The target was a bacterial integrase, or possibly one domain of it.

Target sequence: MLTSKDISDAKKRLNKPEGHHEHDDCIRIAYEWLDAQTITKSIGSRQYALKHMIERWAGRYVSQSDVEVAAELHPCIRGKYPFFNISSRLTEPSTTRLEAIGQAMTHHNRESHQTKDYSRHEDTAR

Starting nanobody, numbered sequentially along the chain: QVQLVESGGGLVQAEGSLRLSCLVSGDLFSLSNLGWYRQAPGKQREFVARITASGSTEYADSVRGRFTISKDNSKKTLYLQMGSLQPEDTAVYYCRLLSDDDYWGQGTQVTVSS

Predicted structure:
């Protein structure tokens, strides 16, 4: 679990003037989503609606700034939103990643989540 | 080309311990999700444990608290420390490397006698 201190330090390193971070759990959610992805050597050139996919998966509004802070905290992620070194074959994260994150599933975004938007699925490993 | 070579299996008495190793060739080790799976006779292969590129771990409920997954990026080696082994843990254990492609080892037999 990312600590509040780790998150605060990362926000400072990014020096974002519009750091609209409603709750540290939004950053934890984004981190867990990114951690489920296959890491690639090169930064991809495809543009995804990353924040929207993340917030739909987790049932909680997540800002672009939350994703940027999570990417900064992740030891293997490189790039600048929305272009990161993650595979275009997106992996749907297991909802078990959200079990310790109190703000997950507190908004209605989950109703828009579609498993068909992902090429891979952690829960099935198939 | 990626090759996965498992070792450390064998015969052990109940309540015993074993450490499995999986040596991975190539340059994908540190970037990939890595895992251990097992297959007992007459059953489907089942998830045991995984470790992500960042080091985050997850365990099957049946092994949580008894098994520990770990890795050493410098040695390109994935480990499974198995403690408090029971006869129900008897299976062929497979390591897996998941990148854009899916790679499996040949399997190593673990047999737990009562």
């Amino acid at each position: 679990m990312l600590t509040s201190k780790d998150i605060s330090d990362a926000k400072k390193r990014l020096n974002k003037p519009e750091g609209h971070h409603e709750h540290d759990d939004c950053i934890r959610i984004a981190y867990e989503w990114l951690d489920a992805q296959t890491i690639t050597k090169s930064i991809g050139s495809r543009q995804y609606a990353l924040k929207h996919m993340i917030e739909r998966w987790a049932g909680r509004y997540v800002s672009q700034s939350d994703v940027e802070v999570a990417a900064e905290l992740h030891p293997c992620i490189r790039g600048k939103y929305p272009f990161f070194n993650i595979s275009s074959r997106l992996t749907e994260p297991s909802t078990t990643r959200l079990e310790a994150i109190g703000q997950a599933m507190t908004h209605h975004n989950r109703e828009s989540h579609q498993t068909k938007d992902y090429s891979r699925h952690e829960d099935t490993a198939r | 080309q990626v090759q996965l070579v498992e070792s450390g299996g064998g015969l052990v008495q109940a309540e015993g311990s074993l450490r499995l190793s999986c040596l991975v060739s190539g340059d994908l080790f540190s970037l990939s999700n890595l895992g251990w799976y097992r297959q007992a006779p007459g059953k489907q292969r089942e998830f045991v444990a995984r470790i992500t590129a960042s080091g985050s771990t997850e365990y099957a409920d049946s092994v949580r608290g008894r098994f520990t997954i770990s890795k050493d990026n410098s040695k390109k080696t994935l480990y499974l420390q198995m403690g408090s082994l029971q006869p129900e843990d008897t299976a062929v254990y497979y390591c897996r490397l998941l990148s854009d492609d899916d790679y499996w080892g040949q399997g190593t037999q673990v047999t737990v006698s009562s």

None of these binders was made or tested; all structures and binding effects are predictions.

The first mutant, R50Y, was predicted to bind far worse than the starting design. R50 in CDR2 sat near the target's R97, so tyrosine might have been expected to relieve a repulsion between positive charges. Instead, no reliable complex emerged, a result that this contact did not explain.

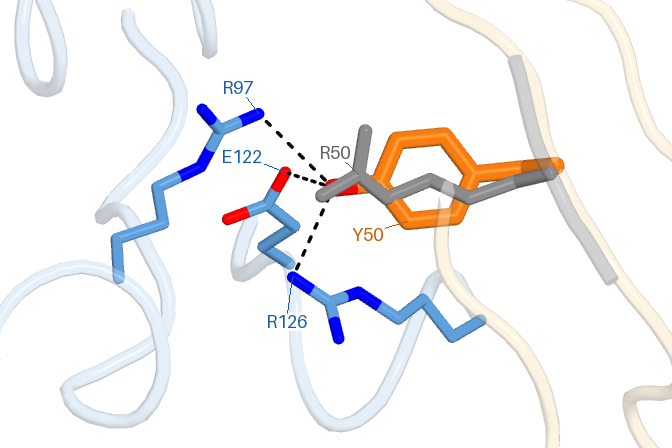
R50Y beside target R97, E122 and R126, with the old side chain in gray, the new one in orange and target residues in blue. Only one of the repeated predictions is pictured each time, with dashes for its possible hydrogen bonds; the text goes by what most predictions agree on, which may be fewer bonds.

N33K/R96L/S99D strongly disfavored binding in the prediction. N33 in CDR1 had only grazed target A36 and Q37, but in CDR3, R96 had hydrogen-bonded to the backbone of target A125, and the S99 backbone to target R120. Leucine cannot make a side-chain hydrogen bond, though with no dependable pose, no single edit could be blamed.

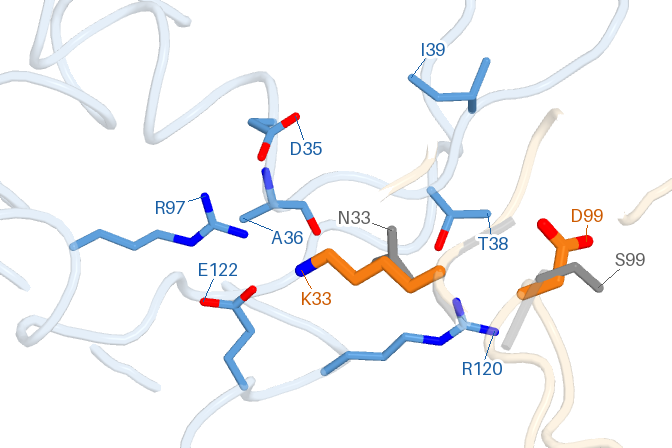
N33K and S99D laid onto the earlier pose, near target D35, A36, T38 and R120.

S99Y was predicted to hinder complex formation. The tyrosine kept the backbone hydrogen bond to target R120, packed against target T38 and T40, and hydrogen-bonded to the backbone of target K41. These added contacts brought no benefit, perhaps because fitting a large ring here strained CDR3.

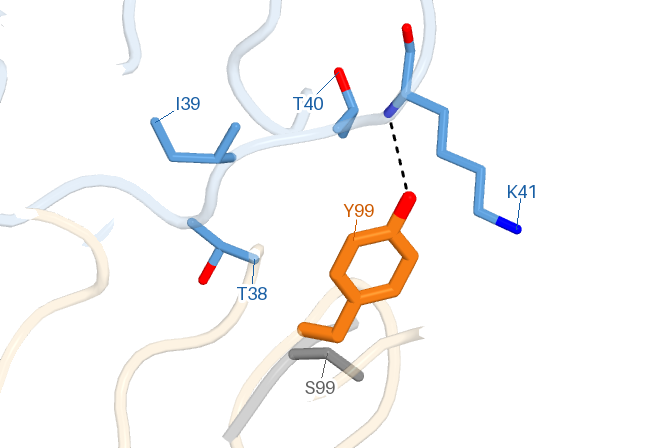
S99Y with target T38, I39, T40 and K41.

The D27E/S99D/D100N mutant was a far weaker predicted binder than the running best, still the starting design. D27 in CDR1 had formed a salt bridge with target K41. D100 in CDR3 had hydrogen-bonded to target S87 and, through its backbone, to target R89 and R120. The edits lengthened one acid and shifted another along CDR3, and the binder could no longer be placed with confidence.

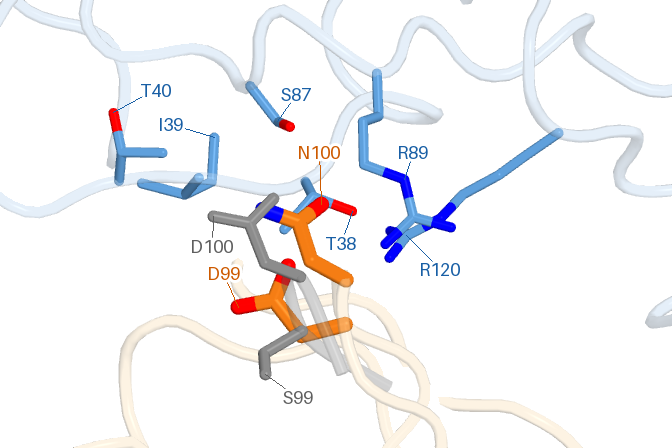
D100N and S99D laid onto the earlier pose, near target T38, S87, R89 and R120.

With S54H/L98M/D100E, the binder was predicted to bind far better, and it became the running best. In CDR2, H54 gave up serine's hydrogen bond to target D35 and packed on target H74 as well as P75. In CDR3, L98 had only brushed target R120, whereas M98 made a backbone hydrogen bond to target T38. E100 kept the bonds to target S87 and R89 and added packing on S87, while the backbone bond to target R120 passed to the binder's D101. The longer acid may have seated the loop better, but the three edits shared the credit.

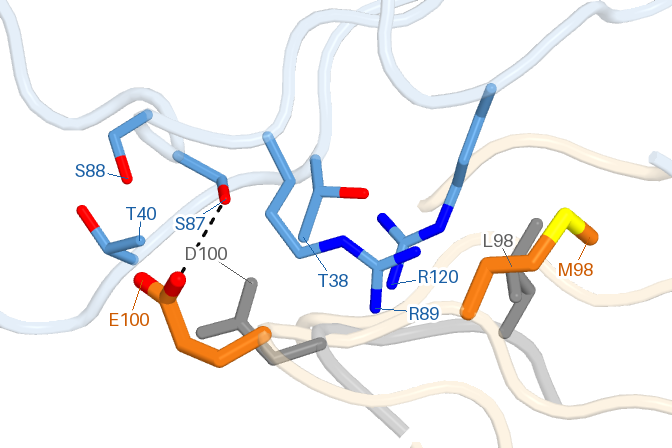
D100E and L98M with target T38, S87, R89 and R120.

R96N/S99H, within CDR3, heavily disfavored predicted binding and left no credible pose. Asparagine removed R96's like-charge approach to target R120, but was possibly too short to keep its hydrogen bond to the backbone of target A125. Histidine also put a ring at position 99, whose backbone had bonded to target R120.

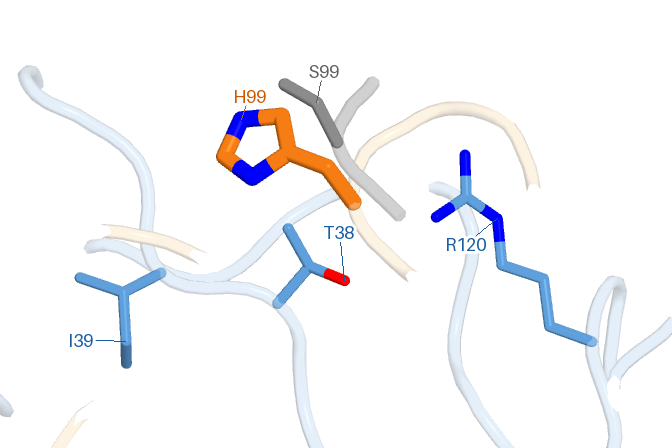
S99H with target T38, I39 and R120.

R50P/S56T/D101N was expected to impair complex formation severely, with no trustworthy pose. In the running best, R50 formed a salt bridge with target E122, which proline could not supply. S56 in CDR2 had scarcely met target D35 and R97, and D101N removed a negative charge beside target R120. Lost charge pairing, or distortion by the proline, may have contributed.

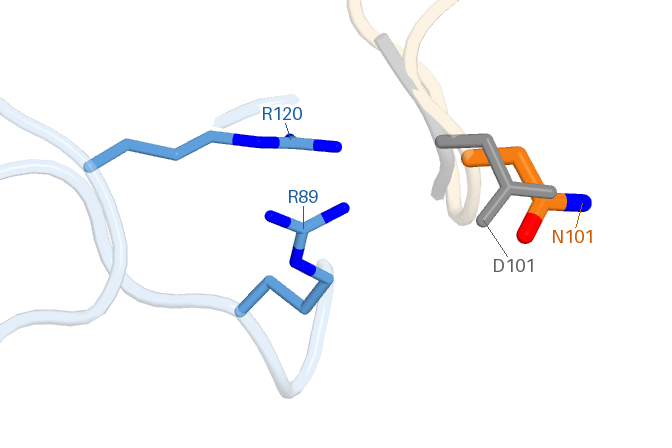
D101N with target R89 and R120.

The S56N/D101N/D102P mutant was modelled as a much weaker binder than the running best, again without a settled pose. D102 in CDR3 had formed salt bridges with target R89 and R120. Removing both its charge and that of D101 plausibly left these arginines poorly matched, although the proline or S56N could also have mattered.

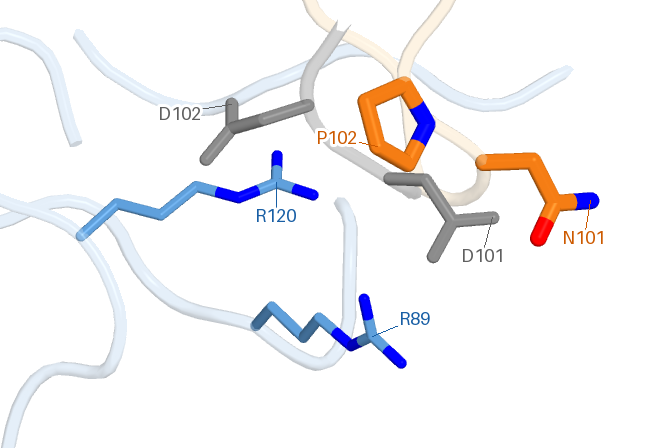
D102P and D101N with target R89 and R120.

The M98I mutant was predicted to bind better and became the running best. Methionine's backbone hydrogen bond to target T38 gave way to isoleucine packing on target R120. The branched side chain may have suited the hydrocarbon stretch of that arginine. Elsewhere, the binder's R50 gained a salt bridge with target D123, and framework Y37 a hydrogen bond to the backbone of target T124. The binder's R96 moved away from target R120 and lost its bond to target A125, while D101 lost its backbone bond to target R120.

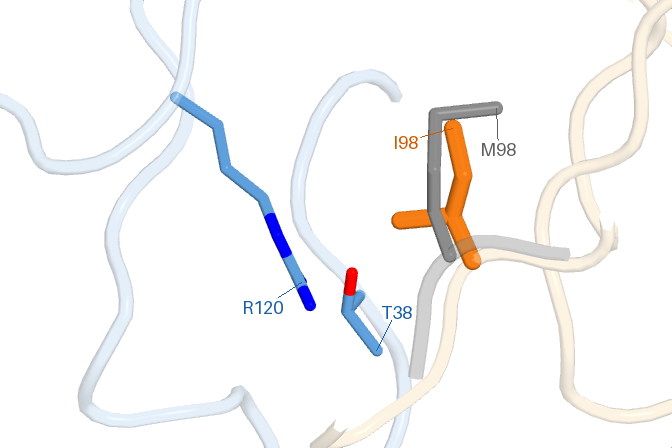
M98I with target T38 and R120.

S99Y, on this new background, sharply disfavored binding in the model. Serine had maintained its backbone hydrogen bond to target R120, but tyrosine now gave no reliable complex. Having been tried alone on two backgrounds, the ring appeared too bulky for this position.

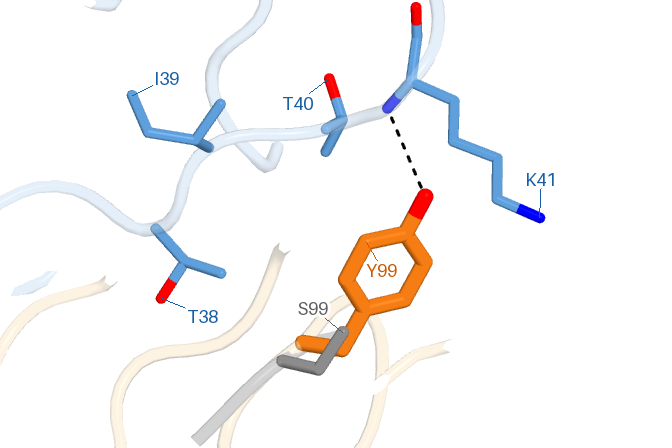
S99Y with target T38, I39, T40 and K41.

A53K/S99V was predicted to set complex formation back greatly, and its pose was uncertain. A53 in CDR2 had lightly touched target I39 and C76, a nonpolar spot that may not suit a long, charged lysine. Valine's branching might also have disturbed the backbone bond from position 99 to target R120.

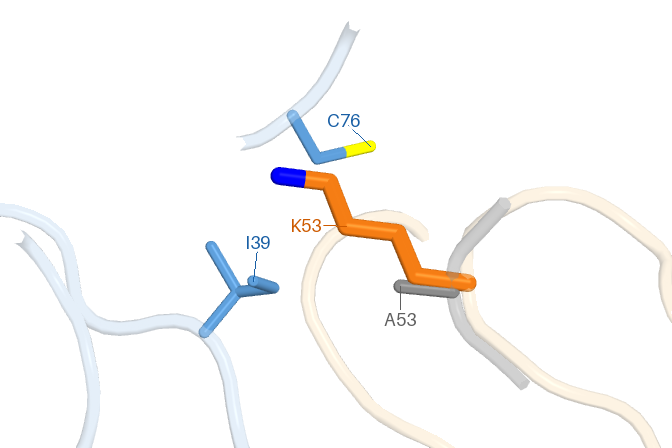
A53K laid onto the earlier pose, near target I39 and C76.

The E58I/R96H/D102N mutant was a far weaker computed binder than the running best. In CDR2, I58 packed on target S94, R97 and E122, replacing glutamate's hydrogen bond to target T96 and packing on target D123. H96 made no lasting contact, where arginine had bonded to the backbone of target T124 and R126. N102 only grazed target R120, losing the salt bridge, and the binder's R50 lost its salt bridge with target E122. The new packing apparently could not offset these polar losses.

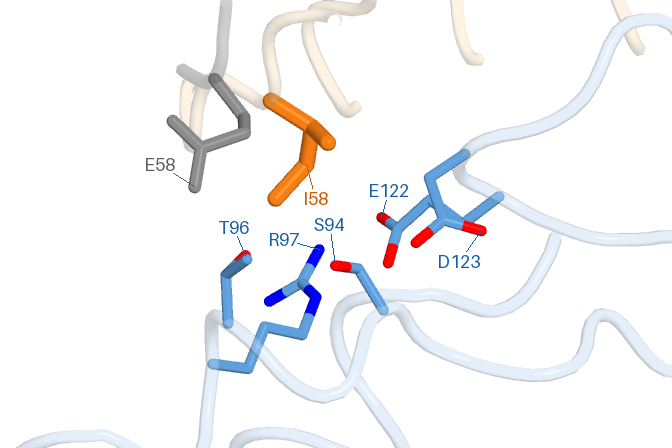
E58I with target S94, T96, R97, E122 and D123.

With H54S/E58G, predicted binding improved, and this mutant became the running best. H54 had by then been hydrogen-bonding to target Y31 and packing on target H74 and P75. The restored serine regained its bond to target D35 and still packed on P75. G58 gave up the contacts with target T96 and D123 and only skimmed target A125 and R126. Removing an acid near the target's acidic E122 and D123 may have helped, but neither edit was tried alone.

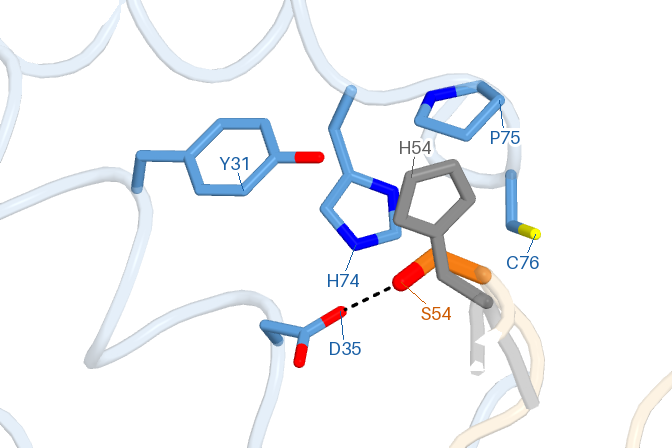
H54S with target Y31, D35, H74 and P75.

T52S, in CDR2, had a roughly neutral influence on predicted binding and was not kept. Serine preserved the hydrogen bond to target D35 but lost threonine's packing on it, while the binder made small gains elsewhere. The hydroxyl seemed to matter more than the methyl group.

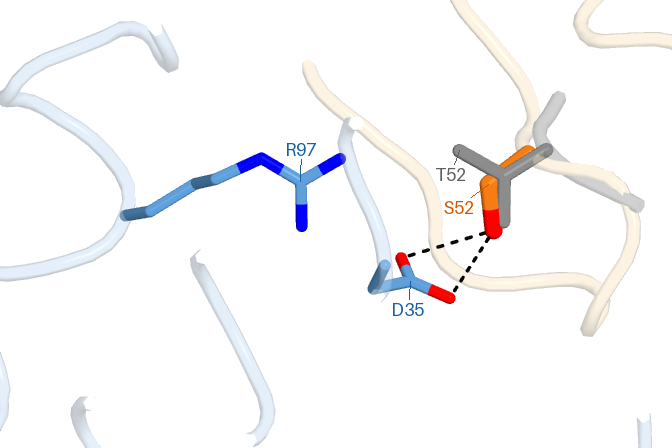
T52S with target D35 and R97.

L31I was expected to leave complex formation essentially unaffected, so L31 stayed. This CDR1 side chain exchanged packing on target K41 for packing on target I39, apparently an even trade between similar nonpolar contacts.

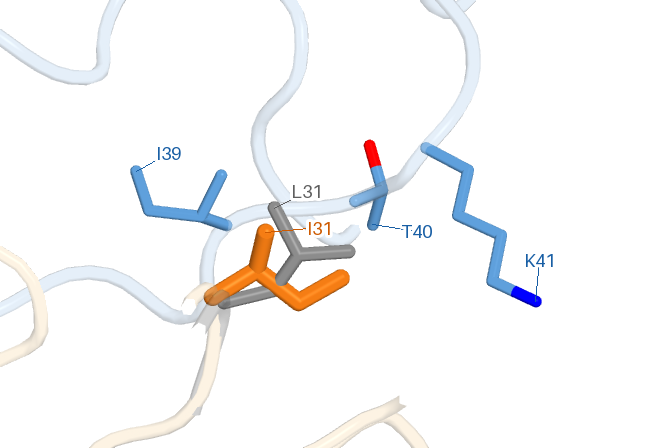
L31I with target I39, T40 and K41.

The G58I/I98Y/S99T mutant was a weaker predicted binder than the running best. I58 added packing on target R97, and T99 kept the backbone bond to target R120. Y98, however, lost isoleucine's packing on R120 and only brushed target T38. That loss was a plausible cause, though added bulk at 58 or 99 could have contributed.

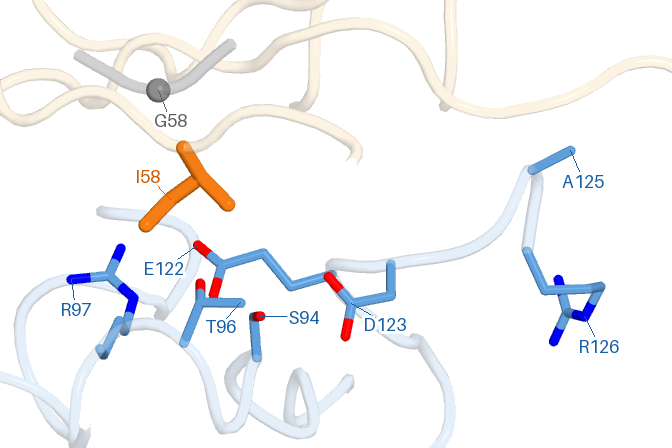
G58I with target T96, R97, E122, D123 and R126.

The N33H mutant was predicted to bind about the same and was not kept. Asparagine had hydrogen-bonded to the backbone of target Q37. Histidine extended this to the backbone of target D35 and A36 and packed on Q37, yet the richer contacts did not translate into a gain.

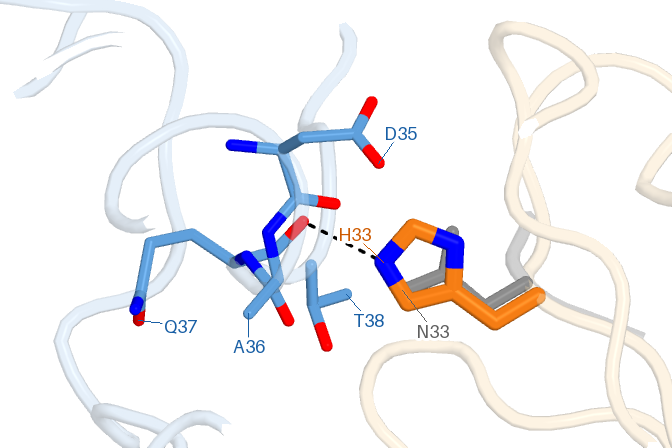
N33H with target D35, A36, Q37 and T38.

The best design overall came from the H54S/E58G mutant and differed from the start by E58G/L98I/D100E. It had a confidently modelled interface and was predicted to bind far better than the starting nanobody.

Final sequence: QVQLVESGGGLVQAEGSLRLSCLVSGDLFSLSNLGWYRQAPGKQREFVARITASGSTGYADSVRGRFTISKDNSKKTLYLQMGSLQPEDTAVYYCRLISEDDYWGQGTQVTVSS

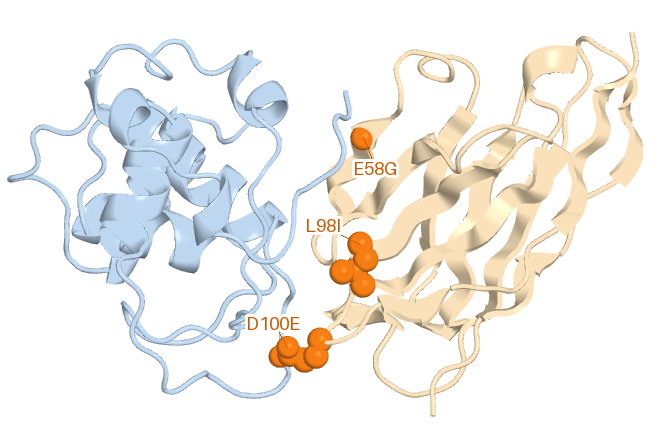
The final complex, with the target in pale blue, the binder in pale orange and side chains that differ from the start as orange spheres.

Against this target, the predictions favored a CDR3 fitted around target S87, R89 and R120: isoleucine at 98 for packing, a small serine at 99, glutamate at 100 for hydrogen bonding, and aspartate at 102 for a salt bridge. In CDR2, they favored R50 paired with target E122, small hydroxyl side chains at 52 and 54 facing target D35, and glycine at 58, although the choices at 54, 58 and 100 were never isolated. CDR1 supplied an acid at 27 for target K41, and accepted leucine or isoleucine at 31 and asparagine or histidine at 33. Binder residues Y37, F47, Y59, D61 and R64 held the target's tail from D123 to R126.

The clearest things to avoid were tyrosine at 50 or 99. Every mutant that replaced R96 or removed the charge at 101 or 102 also fared far worse in the predictions, though always alongside other edits. Extra contacts alone were a poor guide, and the predictions favored modest changes that preserved the charge pairs and the backbone hydrogen bonds of CDR3.